# Shaping a nanobody against a bacterial DUF4176 protein

The target is a bacterial protein containing DUF4176, a domain of unknown function.

Target sequence: MKFLAIGSIVKLKKGEHLLMITSRLPLYNNEGNIGYFEYLACLYPEGFSEKESFFFNHDDIEEILFEGFESSQENDFQKHIEEVLPSIKYPRLTIL

Starting nanobody (VHH): QVQLQESGGGLVQPGGSLRLSCAASGSTFIIDVMGWYRQAPGKQRELVAAIFDDGSTNYADSVKGRFTISRDNAKNTVYLQMNSLKPEDTAVYYCTALSFILNYLYWGQGTQVTVSS

The target's site combines a helical stretch from Q73 to S87, the loop residues I88 and K89 beyond it, and a strand-and-loop segment from T22 to L27. Numbering is sequential along each chain and follows no antibody scheme.

All the complexes here are computer models, so the binding outcomes drawn from them are predictions, not measurements. Each round mutates the baseline, the best design so far.

## CDR3 across the site

What happens with F100→I and N103→H? The binder's F100 rests on the target's L25 and I88, while N103 hydrogen-bonds to S23 and R24 and touches F77. Predicted affinity decreases, and the model cannot place the variant reliably. A branched side chain may fit poorly, or histidine may miss the amide's hydrogen bonds.

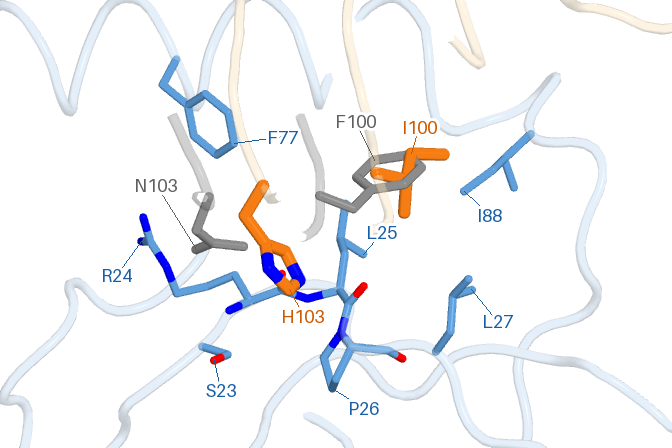
F100→I and N103→H near the target's S23, R24, L25 and I88, with old side chains gray, new ones orange and target residues blue. Here and below, any dashes link polar atoms that lie close in one sampled model; the description keeps to bonds found in a majority of the models.

How about Y104→R with L105→I? The binder's Y104 lies against the target's Q73, and L105 against D76 and H80. Here predicted affinity decreases, with no dependable pose. Trading a ring for a flexible charge could disturb packing on the helix, as could moving leucine's branch nearer the backbone.

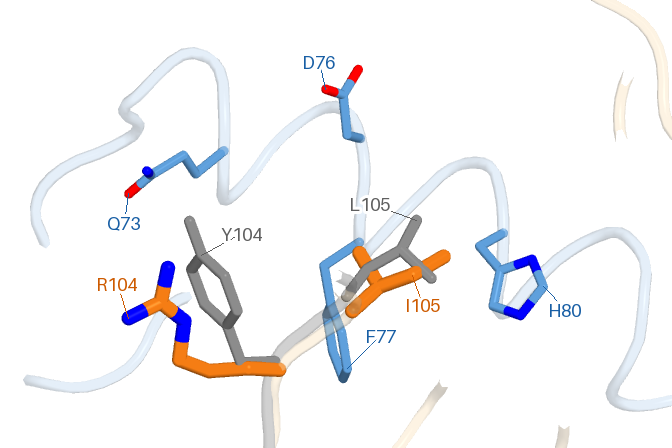
Y104→R and L105→I beside the target's Q73, D76, F77 and H80.

What do S56→N and N103→Q bring? The binder's S56, in CDR2, has no stable contact, while N103 bonds to the target's S23 and R24. Predicted affinity increases greatly, and this becomes the baseline. N56 hydrogen-bonds to the backbone of the target's S87. Q103 gives up the S23 bond but keeps its bonds to R24, packs against S23 and F77, and reaches I6. Extra reach plausibly helps at both positions, though their shares are unknown.

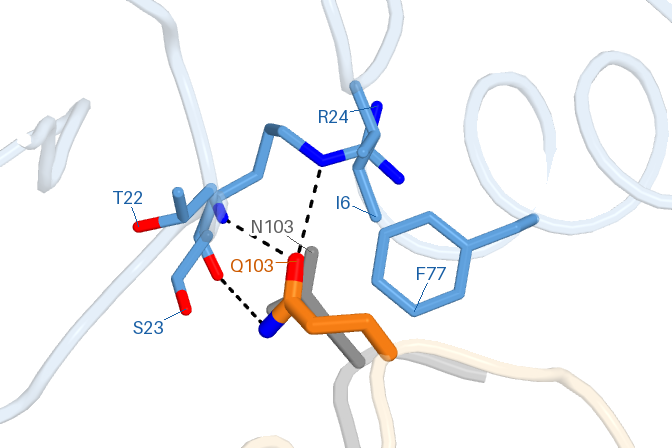
N103→Q among the target's I6, S23, R24 and F77.

## Along the helix, from Q73 to K89

Where do D54→S and Y104→D lead? The binder's D54 leans on the target's K89, and Y104 on Q73. Predicted affinity decreases sharply, and the binder's placement is uncertain. Aspartate at 104 removes a broad packing surface and may put negative charge near the target's D76, but the serine could also contribute.

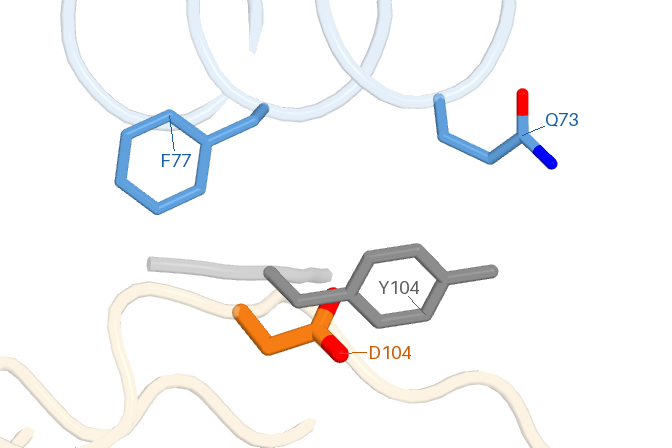
Y104→D near the target's Q73 and F77.

And F52→D with L98→F? The binder's F52 covers the target's V84, S87 and I88, while L98 meets F77 and H80. The result is a large decrease in predicted affinity. D52 touches S87 and bonds to the K89 backbone but leaves V84 and I88, and F98 trades H80 for I81. The binder's D53 gains a salt bridge to K89 and V33 reaches V84, yet N56 and N58 lose their bonds to S87. The new polar contacts apparently cannot repay the lost packing and bonds.

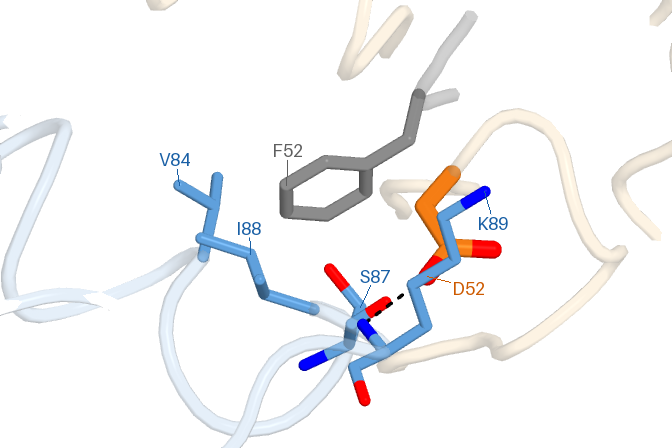
F52→D beside the target's V84, S87, I88 and K89.

What if the mutations are D54→A and Y104→F? Again the old side chains touch the target's K89 and Q73, respectively. Predicted affinity increases, and both are carried forward. A54 makes no lasting contact here, while F104 still rests on Q73. Evidently the pair can do without the acid and the hydroxyl. Shedding polar groups may make burial cheaper, but the contacts alone do not explain the gain.

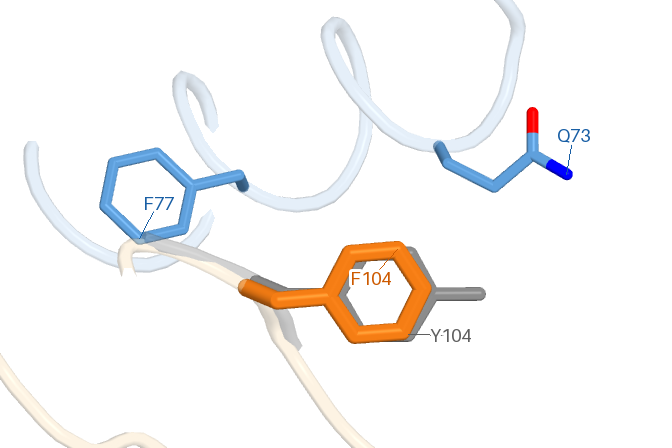
Y104→F near the target's Q73 and F77.

## CDR2 and the end of the helix

How does the binder take D32→N and F52→L? Its D32, in CDR1, makes no regular contact, and F52 spans the target's V84, S87 and I88. Predicted affinity decreases steeply, with no trustworthy pose. Leucine is hydrophobic too, but may cover too little of this patch. This round alone cannot clear N32.

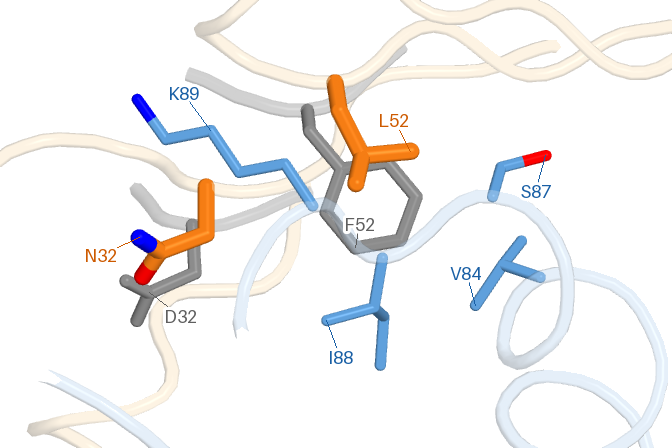
D32→N and F52→L, shown with the target's V84, S87, I88 and K89.

What about pairing F52→L with F100→L? The binder's F52 sits on that same patch, and F100 now contacts the target's L25 and L27. A large decrease in predicted affinity follows, and the complex is poorly defined. Both mutations remove a ring, but suspicion falls on L52, which this round shares with the previous one.

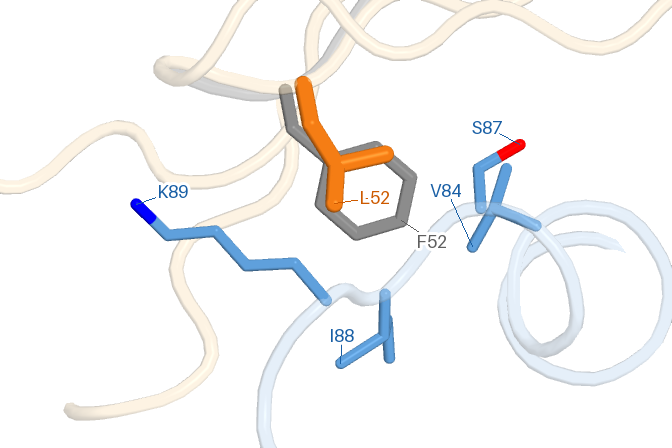
F52→L beside the target's V84, S87, I88 and K89.

What comes of F52→D and N58→T? Besides the packing of F52, this alters the binder's N58, which hydrogen-bonds to the target's E83 backbone and to S87. Predicted affinity decreases heavily, and no clear binding mode emerges. Aspartate is a poor chemical match for valine and isoleucine, and threonine may be too short for those bonds.

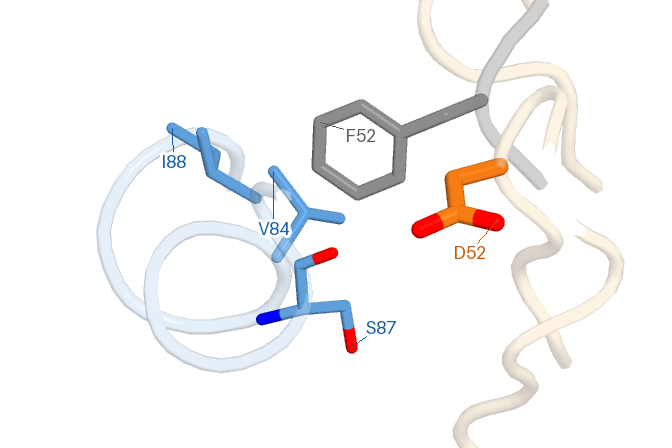
F52→D near the target's V84, S87 and I88.

How do F52→N and F104→P fare? The binder's two rings meet opposite ends of the target's helix, F52 around V84 and F104 at Q73. There is a major decrease in predicted affinity, and the pose is unresolved. A neutral amide still offers little hydrophobic surface, and proline may also bend CDR3 out of shape.

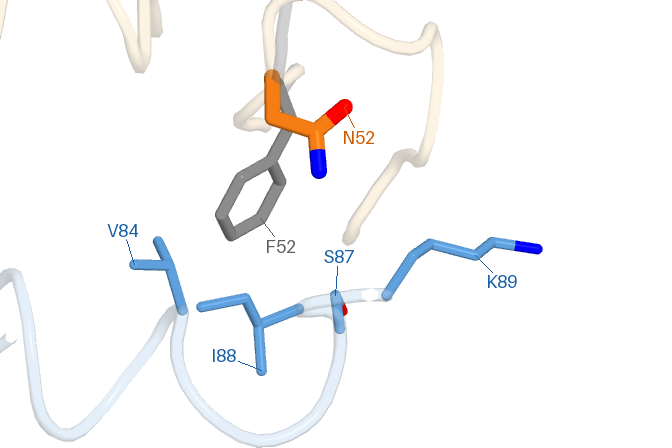
F52→N, with the variant overlaid on the earlier design's pose, near the target's V84, S87, I88 and K89.

## CDR1, CDR3 and their neighbors

What follows from F100→M and L105→F? The binder's F100 touches the target's L25 and L27, and L105 touches D76 and H80. Predicted affinity decreases by a wide margin. M100 leaves L25 and contacts L27, Y36, I88 and Y90, while F105 swaps D76 for F77. The binder's D53 gains a salt bridge to K89, and Q103 a bond to the L25 backbone. However, its Y37 loses a hydrogen bond to E83, and N56 and T57 lose theirs to S87. The binder seems to shift, gaining contacts at the expense of its hold on the helix.

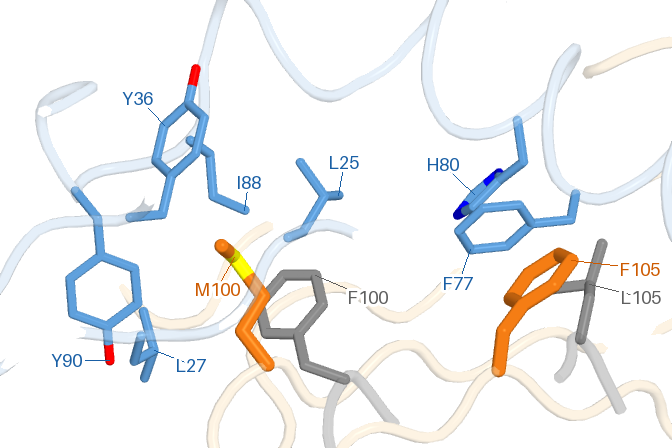
F100→M and L105→F among the target's L25, L27, Y36, F77, H80, I88 and Y90.

What happens when D32→N joins F100→L? The binder's D32 has no settled partner, and F100 lies on the target's L25 and L27. Predicted affinity increases, giving a new baseline. N32 just grazes L27, and L100 packs against L25. Removing a charge beside these leucines may help, as may a more compact side chain at 100. Since each mutation earlier accompanied F52→L, those losses now point more firmly to L52.

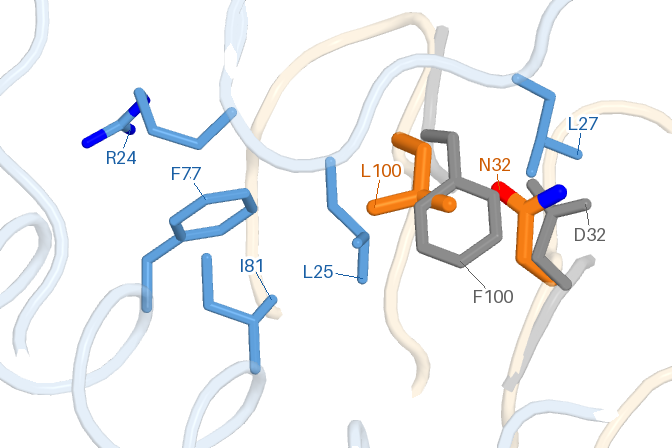
D32→N and F100→L near the target's R24, L25, L27, F77 and I81.

And F29→S alongside F52→L? The binder's F29 holds no consistent target contact, whereas F52 covers the target's V84, S87 and I88. Predicted affinity decreases sharply, and the model finds no convincing arrangement. A similar loss with yet another partner suggests that leucine cannot replace this ring.

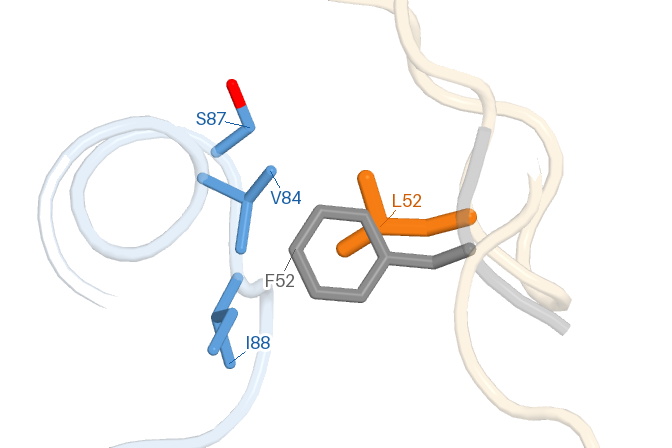
F52→L beside the target's V84, S87 and I88.

## Around the rim of the interface

What is the effect of I30→S and N58→I? The binder's I30 does not steadily touch the target, and N58 hydrogen-bonds to the target's S87. Predicted affinity is essentially unchanged, so the baseline stays. S30 remains unengaged, I58 packs against V84 and S87, and the binder's L105 picks up F77. Hydrophobic contact may roughly offset the lost bond.

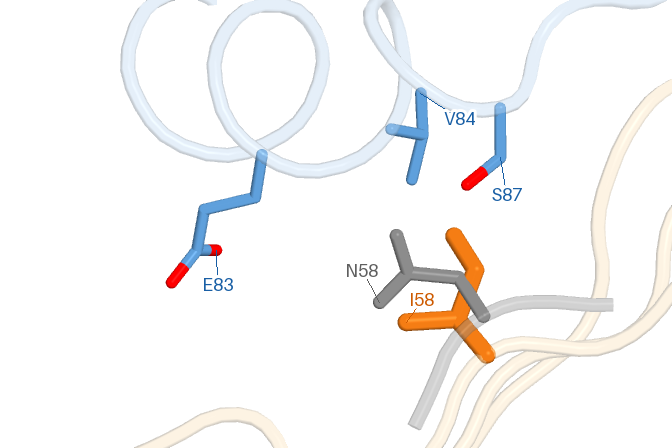
N58→I near the target's E83, V84 and S87.

Where do N32→G and L105→P take the design? The binder's N32 brushes the target's L27, and L105 rests on D76 and H80. Predicted affinity decreases greatly, with no reliable placement. Glycine could loosen CDR1, while proline removes leucine's reach and constrains the CDR3 backbone.

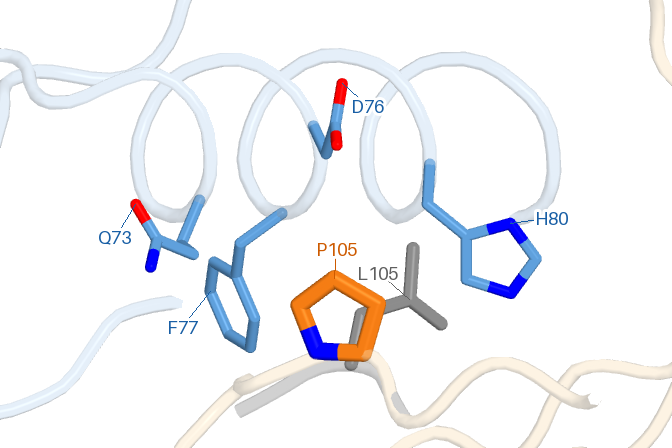
L105→P, with the variant overlaid on the earlier design's pose, beside the target's Q73, D76, F77 and H80.

What about D53→N and S99→G? The binder's D53 has no persistent contact, and S99 only skims the target's F77. The decrease in predicted affinity is large, and the pose is uncertain. Such sparse contacts do not explain it. These residues may support the shape of their loops, or the charge of D53 may matter near the target's K89.

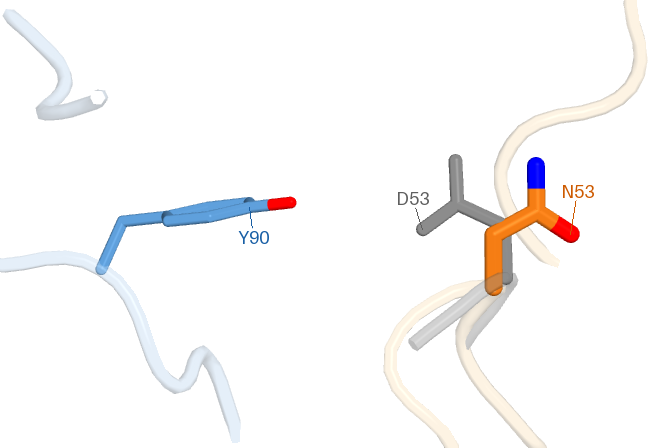
D53→N, with the variant overlaid on the earlier design's pose, near the target's Y90.

How do F52→V and L100→W play out? The binder's F52 lies across the target's V84, S87 and I88, and L100 against L25. Predicted affinity decreases steeply, leaving no credible pose. Valine covers even less than leucine and could account for the loss. Tryptophan may crowd its surroundings, but this pairing cannot show that.

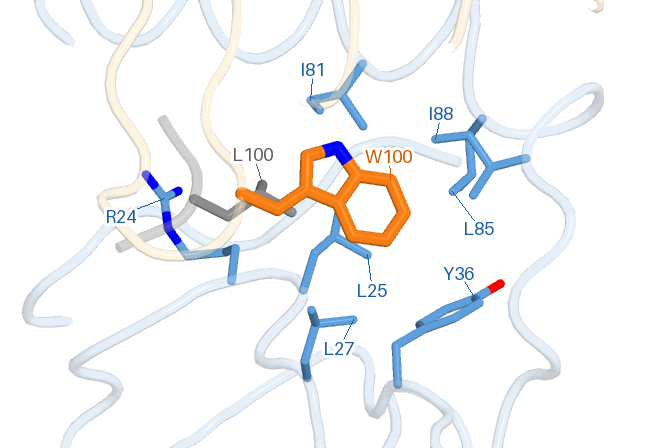
L100→W among the target's R24, L25, L27, Y36, I81, L85 and I88.

What does F29→S do in company with N58→I? The binder's F29 lacks a regular partner, and N58 bonds to the target's S87. Predicted affinity holds about level, and the baseline is kept. S29 makes no stable contact, while I58 again packs on V84 and S87. Serine at 29 thus looks tolerable, further implicating L52 in their earlier pairing.

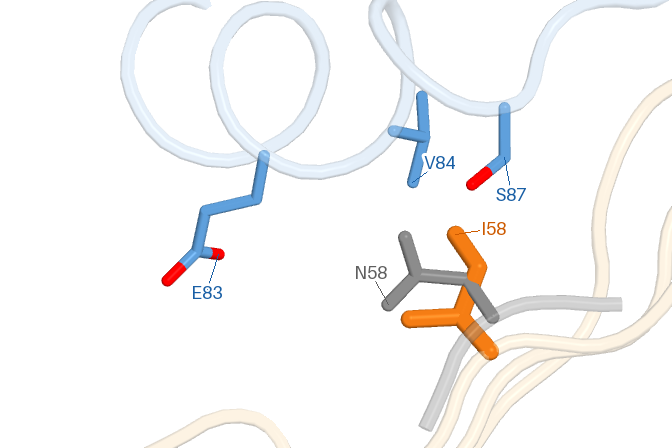
N58→I beside the target's E83, V84 and S87.

And N32→W with L105→N? The binder's N32 lightly touches the target's L27, while L105 packs against D76 and H80. Predicted affinity decreases by a large amount, and the model settles on no clear complex. Tryptophan may be too bulky at 32, and asparagine loses leucine's nonpolar surface. Either could be responsible.

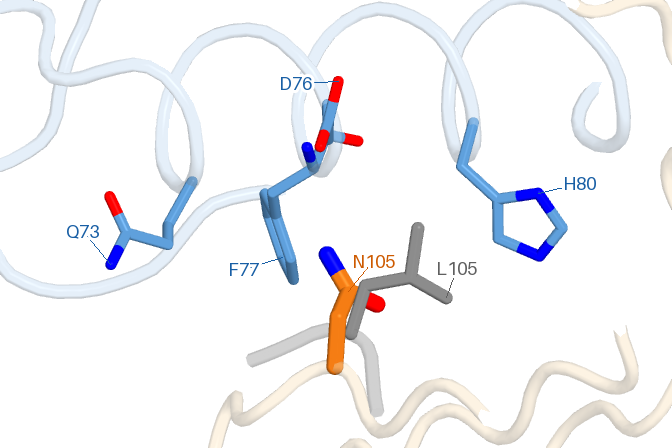
L105→N, with the variant overlaid on the earlier design's pose, near the target's Q73, D76, F77 and H80.

## What the target asks of a binder

The best design carries D32→N, D54→A, S56→N, F100→L, N103→Q and Y104→F. Its predicted affinity is far above that of the start, and its interface is modeled with confidence.

Final sequence: QVQLQESGGGLVQPGGSLRLSCAASGSTFIINVMGWYRQAPGKQRELVAAIFDAGNTNYADSVKGRFTISRDNAKNTVYLQMNSLKPEDTAVYYCTALSLILQFLYWGQGTQVTVSS

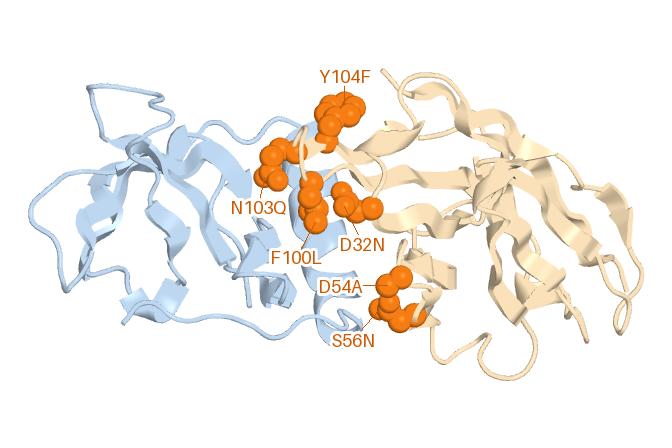
The whole final complex, with the target pale blue, the binder pale orange and side chains that differ from the start as orange spheres.

The predictions favor a binder that covers the target's helix with hydrophobic side chains. Phenylalanine at binder position 52, over V84, S87 and I88, is the clearest preference. L98 meets the target's F77, H80 and I81, L105 meets D76 and H80, F104 rests on Q73, and a compact L100 suits L25. The unmutated framework also contributes: Y37 bonds to the target's H80 and E83, L47 touches E83, and both W107 and a salt bridge from R45 engage D76.

Neutral amides are favored at the edges, with the binder's Q103 bonding to the target's R24 and N56 to the S87 backbone. Position 58 appears to accept either asparagine's bond or isoleucine's packing. The acids at 32 and 54 seem dispensable, and A54 touches the target's K89 in the final model.

Above all, the predictions discourage smaller or polar replacements for the binder's F52. More tentatively, because every mutation came with a partner, they argue against charge at 104, replacing L105, proline or glycine at the loop positions tried, and new contacts bought by giving up hydrogen bonds along the helix.